# Interface Design against a Peptidase C39-like Domain Protein

Phe69 is the most distinctive residue of this site: an aromatic side chain on a target loop, met in the starting design by Tyr15, Val24 and Pro31 of the binder. It belongs to the Peptidase C39-like domain-containing protein of an unclassified member of the Queuovirinae. Around it lie an acidic group (Asp48, Asp49, Asp52) and a nonpolar patch that includes Pro57, Ile136 and Pro138.

Target sequence: MMQHLMQPTPDSCMATCMGMIVGLSADQAYNEFHERLYYKRDKGEWYDDILDEYKIPYSYGHPRKNTIFGDAIFILTTPSLNMKGGTHAILALSTFEGNIRILDPIRGWPLKKYYVWGEPNLPNEVELTSWSVDLIIPARLEVK

The binder is an 85-residue minibinder. Its first two strands supply most of the starting contacts. Asp13 forms a salt bridge with Lys65 of the target, Arg18 does the same with the three aspartates, and Leu22 rests against Ile136 and Pro138.

Starting binder sequence: DDDDIDDDDVSIDEYPGRYSQLLVLSYKGKPILNIARAENLPIQIKDVDEKNSIKKLKKFKKVLKKLMKKLSPESKKIIKEVLKL

Predicted complex (target, then binder):
């Protein structure tokens, strides 16, 4: 089961999402990925380079479709709830039964709002209603 | 009958990656099966139950042969391999 990680700094949501996917601690993911994903993004470094290094298959999101479907992990870009005008990276874990679980790296920070799927139940929860799909990581079923 | 699948009810969406391809098979507007291939790895079929995934593929075999003609060359290769299962 994928373990939720809390981002260690206000700007490390992307690195933390990758840490959840590849199975690192939040601090390890920060040390390994944050510079590449946050500061070197304009030089072409992104999630796909890290997924390639870890040999994790993925597909790119469709430019006109943001549907969350099937048994897969979705890397999403969302409007930031905590930095006006900014963007925020989160994960959606989906099943073919239609169950969706949001893993938001900001969850756990005092006084910070975070996204959930469906009706909010707590004051800091916000229903996710706007996103784009960056990458899709389908669950694997080996064919022998 | 359960075996009469109308090809107008079936669609395949293609999602390319750098070294991989994801196909999503939908029936009557609902995604029902992910078929993923990564370079140098076996064809990957995703469902809750592997035996059920293979059973679903067999039910759609005729429609897949018809629909694959409209797919990209990479996706045609994937469907050809799937049809051998």
């Amino acid at each position: 089961m994928m373990q939720h990680l809390m981002q260690p700094t206000p700007d490390s949501c992307m690195a933390t999402c990758m840490g959840m996917i590849v199975g690192l601690s939040a601090d390890q993911a920060y040390n390994e990925f944050h510079e590449r994903l946050y500061y070197k993004r304009d030089k072409g470094e992104w999630y796909d380079d890290i997924l390639d290094e870890y040999k994790i298959p993925y597909s790119y999101g469709h430019p006109r479709k943001n549907t969350i479907f099937g048994d897969a992990i979705f890397i999403l870009t969302t409007p930031s709830l905590n930095m006006k005008g900014g963007t925020h990276a989160i994960l959606a874990l989906s099943t073919f039964e239609g169950n969706i679980r949001i893993l938001d790296p900001i969850r756990g920070w005092p006084l910070k709002k975070y996204y959930v799927w469906g009706e909010p139940n707590l004051p800091n929860e916000v229903e996710l209603t706007s996103w784009s799909v960056d990458l899709i990581i389908p669950a694997r079923l080996e064919v022998k | 009958d359960d075996d009469d699948i109308d090809d107008d009810d079936v669609s395949i969406d293609e999602y390319p990656g750098r070294y991989s391809q994801l196909l999503v098979l939908s029936y009557k507007g609902k995604p029902i099966l992910n078929i993923a291939r990564a370079e140098n790895l076996p064809i990957q079929i995703k469902d809750v139950d592997e035996k059920n995934s293979i059973k679903k593929l067999k039910k759609f075999k005729k429609v897949l042969k018809k629909l694959m003609k409209k797919l990209s060359p990479e996706s045609k290769k994937i469907i050809k391999e799937v049809l051998k299962l």

Structures and outcomes alike are computed: each change in binding is a structure prediction model's judgement of the interface, not a measurement. Each design below is compared with the running best, which at first is the starting binder.

## 1. P16E

P16E — predicted call: no difference. The running best stays as it was. Pro16, in strand 1, pairs backbone to backbone with Tyr60 of the target. In the model of the variant the binder adopts a different pose, and Glu16 makes its backbone hydrogen bonds with Gly85 and Thr87 instead. The comparison is therefore between two binding modes, and says little about how glutamate would fare beside Tyr60.

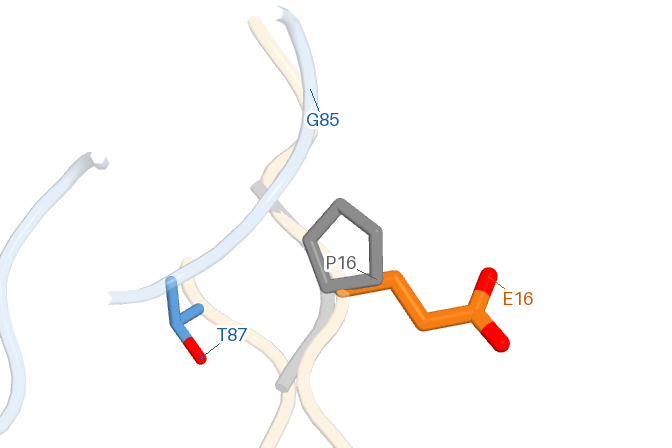
P16E, with the old binder laid onto the new pose: old side chain gray, new one orange, and target residues Gly85 and Thr87 blue. Only one of the repeated predictions is pictured each time, with dashes for its possible hydrogen bonds; a bond that most other predictions lack is treated as absent in the text.

## 2. N34Q

The complex formed by the target and the binder bearing N34Q is likely tighter than with the running best, and the replacement is carried forward. Asn34, in strand 3, only grazes Phe69, Gly70 and Asp71. Gln34 hydrogen-bonds through its side chain to the backbone of Asp71 and lies against Phe96. Elsewhere, Gln44 gains contact with Leu141. The likely reason is length: glutamine keeps the amide but extends it further.

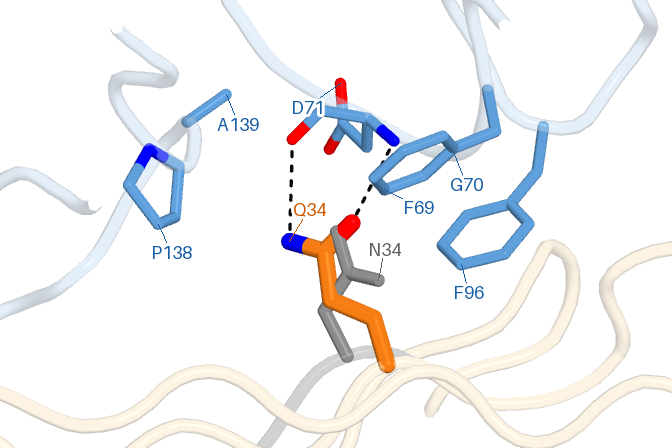
N34Q beside target residues Phe69, Gly70, Asp71, Phe96, Pro138 and Ala139.

## 3. Q44E/K46R

The binder with Q44E/K46R is a stronger predicted hit than the running best and replaces it. Both positions lie in strand 4. Gln44 touches Leu141, whereas Glu44 also reaches Arg140, forming a salt bridge, and its side chain hydrogen-bonds to the backbone of Leu141. Lys46 hydrogen-bonds to the backbone of Ala139; Arg46 instead forms a salt bridge with Asp71 and contacts Leu141. Each new side chain faces an opposite charge, which plausibly helps, though the two effects cannot be separated.

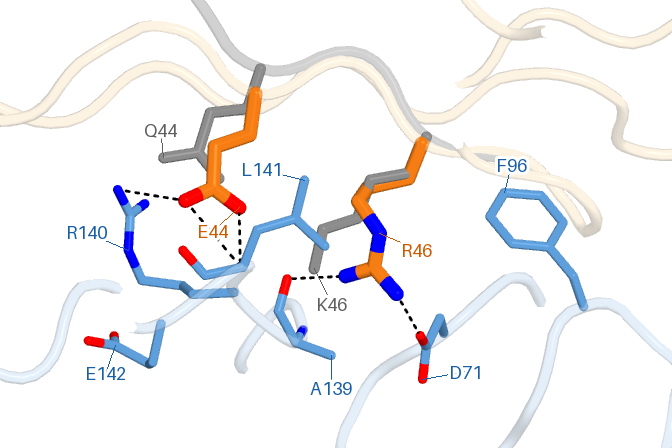
Q44E and K46R beside target residues Asp71, Phe96, Ala139, Arg140, Leu141 and Glu142.

## 4. S20M/V48G/S75E

With S20M/V48G/S75E applied, binding to the target is presumably much reduced, and the design is set aside. Ser20, in strand 2, hydrogen-bonds through its side chain to the backbone of Tyr58. Val48, in a loop, covers part of Phe96, and Ser75, in helix 3, has no steady target contact. The variant's pose is too uncertain for its new contacts to be read. Losing the valine side chain at Phe96 may contribute, but three replacements arrive together.

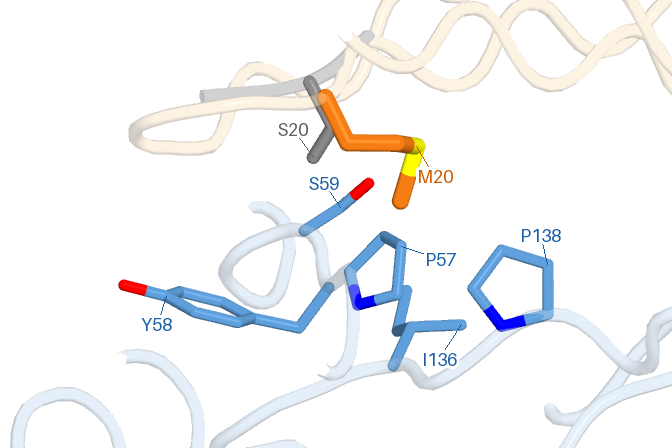
S20M beside target residues Pro57, Tyr58, Ser59, Ile136 and Pro138.

## 5. P31A/D47S

Regarding the target, the P31A/D47S variant is predicted to be a better binder than the running best, and both replacements are kept. Pro31, in strand 3, lightly meets Phe69 and Phe96; Asp47, in a loop, lightly meets Phe96. Ala31 and Ser47 do the same. Nearby, Gln34 gains contact with Asp71 while Glu44 loses its packing against Arg140. These small shifts do not explain the gain, nor do they show which replacement matters.

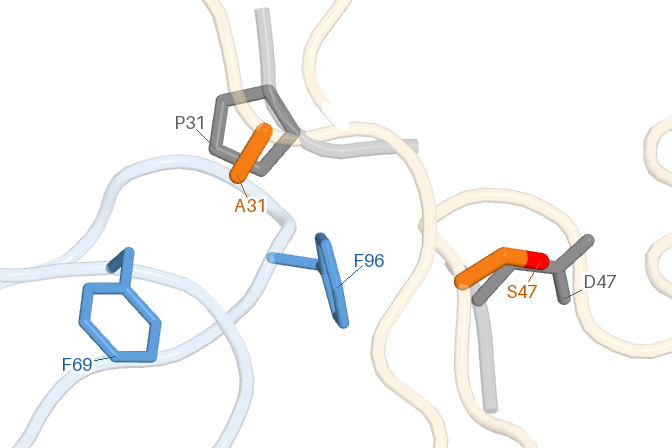
P31A and D47S beside target residues Phe69 and Phe96.

## 6. S20M/S75E

Relative to the running best, S20M/S75E seems to disfavor complex formation with the target strongly, so it is not adopted. Met20 gives up the hydrogen bond of Ser20 to the backbone of Tyr58, but covers Pro57, Tyr58, Ser59 and Pro138. Residue 75 has no steady contact before or after. Tyr15 loses its backbone hydrogen bond to Ser59, while binder Glu50 no longer sits close to the like-charged Asp71. The added nonpolar contact makes so large a predicted loss hard to explain.

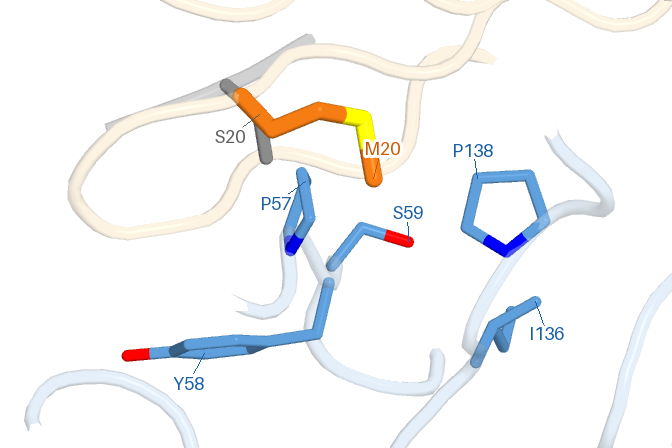
S20M beside target residues Pro57, Tyr58, Ser59, Ile136 and Pro138.

## 7. V24E/L33I/L41K

V24E/L33I/L41K — predicted call: worse. The running best is retained. Val24, in strand 2, sits against Phe69, and Glu24 remains there. Position 33, in strand 3, brushes Phe96 with either side chain, while Lys41, in a loop, contacts Pro57 more fully than Leu41 did. Leu22 gains Ile136, and Gln34 loses its contact with Asp71. A charged group against aromatic Phe69 is a plausible cost, but V24E is not tested alone.

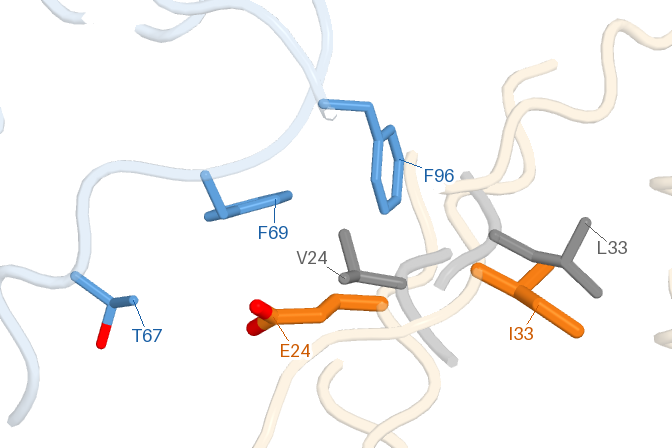
V24E and L33I beside target residues Thr67, Phe69 and Phe96.

## 8. R46T

The complex formed by the target and the binder bearing R46T is likely far looser than with the running best, which is unchanged. In the current model Arg46, in strand 4, lies lightly against Asp71, Phe96 and Arg140. Thr46 settles more firmly against Phe96 and Leu141, yet loses the contact with Asp71. Threonine carries no charge, so the likely cost is the loss of a positive group near that aspartate.

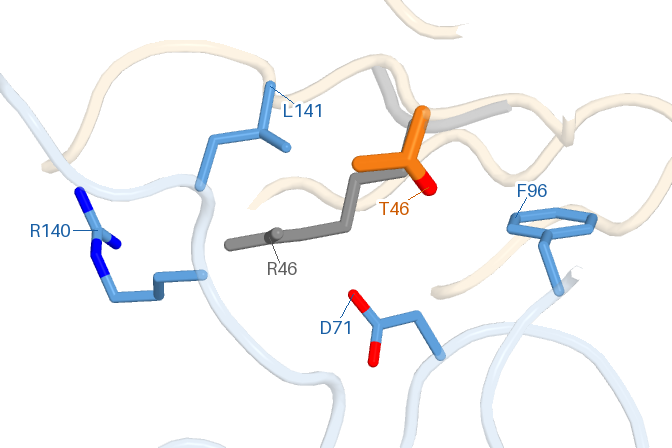
R46T beside target residues Asp71, Phe96, Arg140 and Leu141.

## 9. G17A/A31F/R46S

The binder with G17A/A31F/R46S is a much weaker predicted hit than the running best, and none of the three is retained. Gly17, in a loop, skims Tyr58, Ser59 and Tyr60; Ala17 presses closer to all three. Phe31 replaces light contact with Phe69 and Phe96 by fuller contact with Thr67 and Phe69. Ser46 hydrogen-bonds to Asp71, but has no positive charge to offer it. That loss may matter, as R46T suggests, although the other two replacements could also contribute.

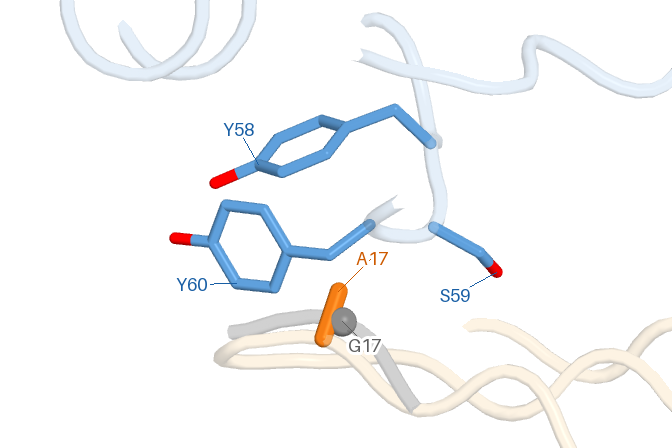
G17A beside target residues Tyr58, Ser59 and Tyr60.

## 10. G17H/V48K

With G17H/V48K applied, binding to the target is presumably greatly reduced, and the running best stands. Gly17 lies in the loop near Tyr58, Ser59 and Tyr60, and Val48 contacts Phe96 from another loop. The variant has no reliably predicted placement, so contacts of His17 and Lys48 cannot be described. Histidine is far bulkier than glycine, and lysine puts a charge where a nonpolar side chain met an aromatic one; either could be unfavorable.

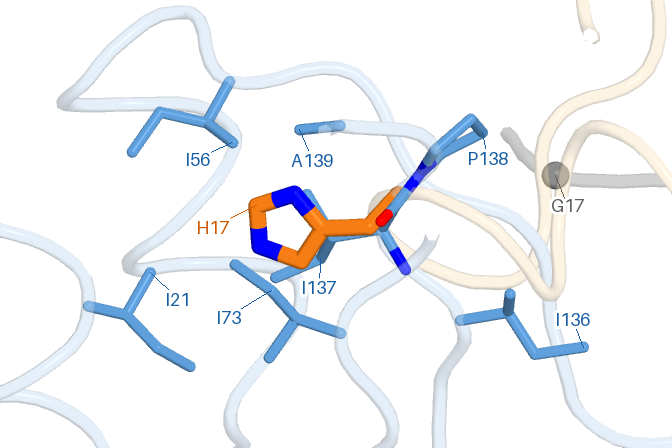
G17H, with the variant laid onto the earlier design's pose, near target residues Ile21, Ile56, Ile73, Ile136, Ile137, Pro138 and Ala139.

## 11. R18A/Q34E

Regarding the target, the R18A/Q34E variant is predicted to be a far worse binder than the running best, and it is dropped. Arg18, in a loop, forms salt bridges with Asp48, Asp49 and Asp52 and also contacts Tyr58. Gln34 hydrogen-bonds to the backbone of Asp71 and touches Phe96. The variant's pose is uncertain, so replacement contacts cannot be assigned. Both changes make the binder more negative opposite an acidic surface, a likely but shared cause.

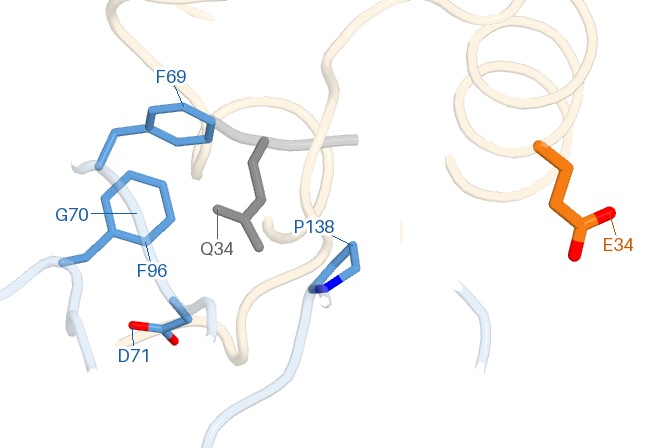
Q34E, with the variant laid onto the earlier design's pose, near target residues Phe69, Gly70, Asp71, Phe96 and Pro138.

## 12. S20M/A31V/I32L

Relative to the running best, S20M/A31V/I32L seems to favor complex formation with the target, and all three replacements are carried forward. Met20 exchanges the serine hydrogen bond at Tyr58 for contact with Pro57, Tyr58, Ser59 and Pro138. Val31 meets Phe96 more fully than Ala31, while residue 32, also in strand 3, goes from slight contact with Phe96 to none that is steady. Leu22 gains Ser59 and Ile136, and Glu44 regains its salt bridge with Arg140; Gln34 loses Asp71 and Ala36 loses Pro138. Greater nonpolar cover may explain the gain, but S20M also appears in two designs with poor predictions, so its effect seems to depend on its companions.

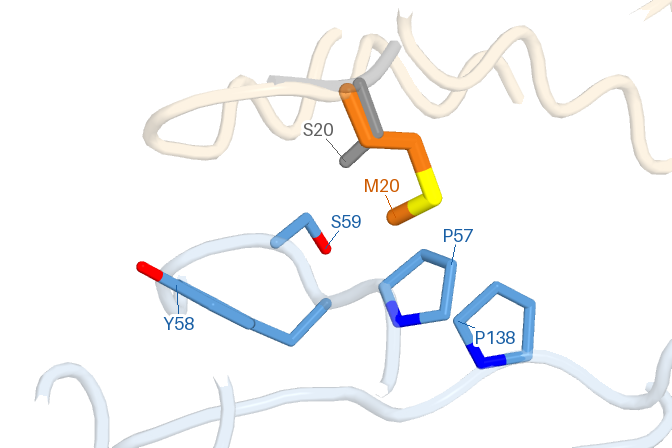
S20M beside target residues Pro57, Tyr58, Ser59 and Pro138.

## 13. P16L

P16L — predicted call: much worse. The running best is kept. Pro16 pairs with Tyr60 through backbone atoms, and the model gives no dependable pose once leucine takes its place. Because leucine also has a backbone able to hydrogen-bond, the known contacts do not explain the size of the loss.

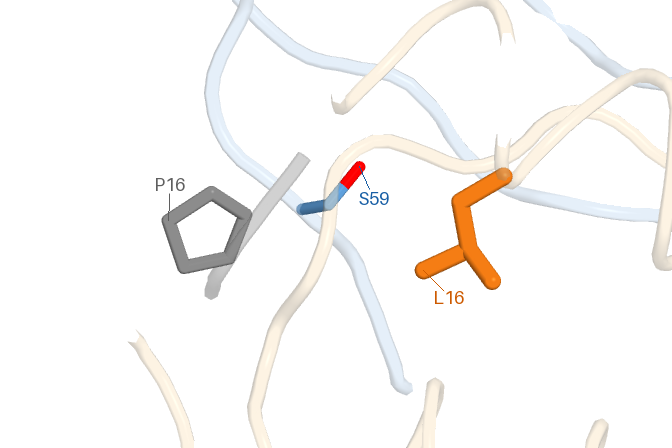
P16L, with the variant laid onto the earlier design's pose, near target residue Ser59.

## 14. Y15L

The complex formed by the target and the binder bearing Y15L is likely much looser than with the running best, so tyrosine stays. Tyr15, in strand 1, contacts His62, Phe69 and Ile136, and its backbone hydrogen-bonds to Ser59. Leu15 keeps only His62 and Phe69. The pose shifts, Leu22 leaves Phe69, and Glu44 loses its salt bridge with Arg140. Leucine is smaller and lacks an aromatic ring, which probably weakens this anchor.

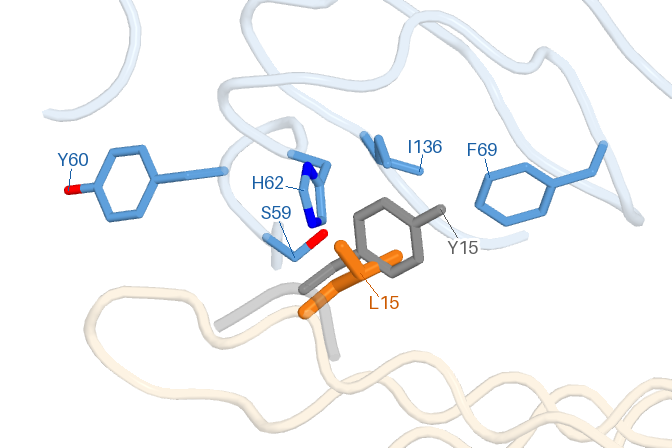
Y15L beside target residues Ser59, Tyr60, His62, Phe69 and Ile136.

## 15. R18M/R46Y

The binder with R18M/R46Y is a far weaker predicted hit than the running best, and neither replacement is adopted. Met18 keeps contact with Tyr58 but loses every salt bridge to Asp48, Asp49 and Asp52. Tyr46 spreads over Asp71, Phe96, Pro138, Ala139 and Arg140, yet gives up the salt bridge of Arg46 with Asp71. Wider contact apparently does not repay the loss of two positive charges, though their separate shares are unknown.

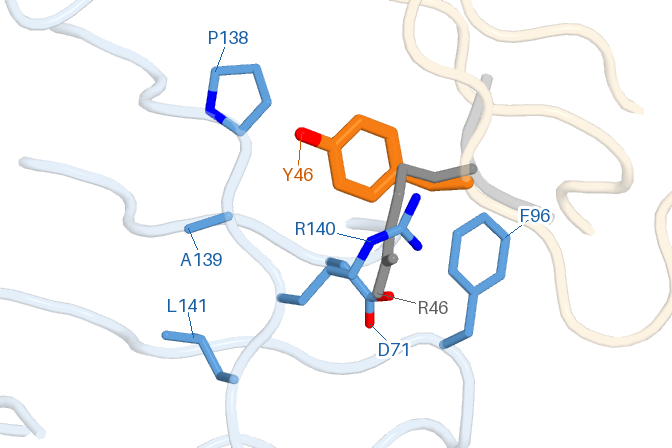
R46Y beside target residues Asp71, Phe96, Pro138, Ala139, Arg140 and Leu141.

## 16. Y15V/P16R

With Y15V/P16R applied, binding to the target is presumably much reduced, and the running best remains. The pair alters adjoining residues of strand 1: Tyr15, with its contacts to Ser59, His62, Phe69 and Ile136, and Pro16, with its backbone pairing to Tyr60. No trustworthy pose emerges for the variant. Valine is smaller than tyrosine and not aromatic, a plausible cost that cannot be separated from that of P16R.

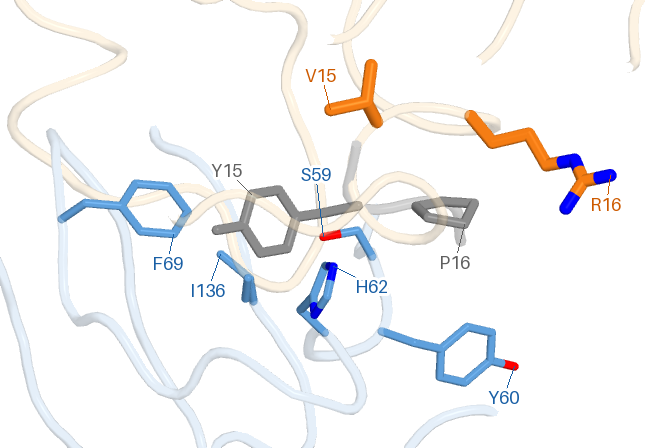
Y15V and P16R, with the variant laid onto the earlier design's pose, near target residues Ser59, Tyr60, His62, Phe69 and Ile136.

## 17. S47P

Regarding the target, the S47P variant is predicted to be a far worse binder than the running best, and serine is retained. Pro47 meets Phe96 more fully than Ser47, and Ala36 gains Pro138. In return, Glu44 loses its salt bridge with Arg140, Arg46 loses Leu141, and Val48 loses Phe96. The local gain seems to come at the expense of neighboring contacts.

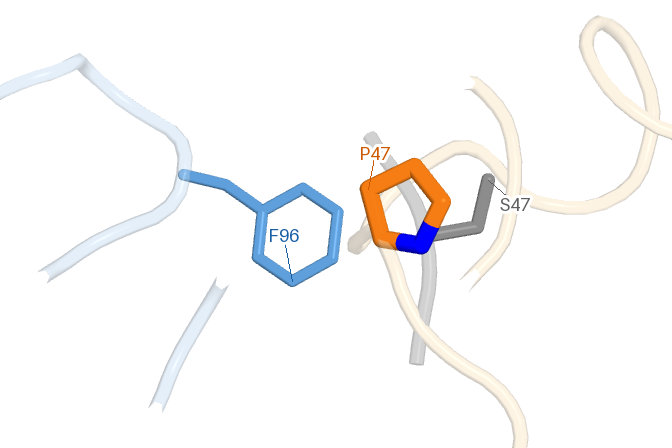
S47P beside target residue Phe96.

## The final design

The overall best is the design reached with S20M/A31V/I32L. It is predicted to bind far better than the starting binder, from which it differs by S20M, P31V, I32L, N34Q, Q44E, K46R and D47S.

Final binder sequence: DDDDIDDDDVSIDEYPGRYMQLLVLSYKGKVLLQIARAENLPIEIRSVDEKNSIKKLKKFKKVLKKLMKKLSPESKKIIKEVLKL

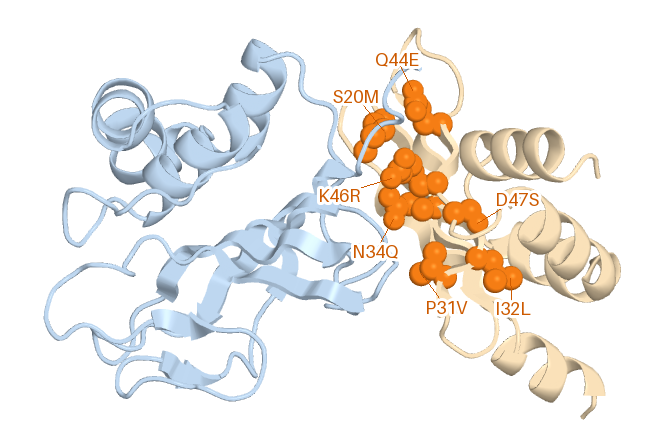
The whole final complex, with the target pale blue, the binder pale orange, and side chains that differ from the start shown as orange spheres.

## What this target wants from a binder

The predictions favor positive charge at two places. Arg18 answers Asp48, Asp49 and Asp52; alanine and methionine there both accompany large predicted losses, though never alone. Arg46 answers Asp71, and the case is firmer: threonine alone is predicted to be far worse, and serine and tyrosine fail in combinations. Glu44 suits Arg140 as the opposite partner, although its benefit was seen only together with K46R.

Around Phe69, an aromatic side chain at position 15 is favored, since leucine alone costs much. Val24 is best left nonpolar, a tentative lesson because V24E came with other changes. At position 34 a long, neutral amide is favored beside Asp71; glutamate there appears only in a failed pair.

Near Phe96, Val31 and Val48 provide modest nonpolar cover, while Ser47 is preferred to proline. Met20 can cover Pro57 and Pro138, but its predicted value depends on the accompanying replacements. Pro16 is best kept: leucine alone is predicted to be far worse, and glutamate brings no gain and a different pose. Gly17 also merits caution, as alanine and histidine occur only in failed combinations.

More contact is not by itself a reliable guide. Several designs gain contacts yet are predicted to bind less well, especially where a matched charge is lost.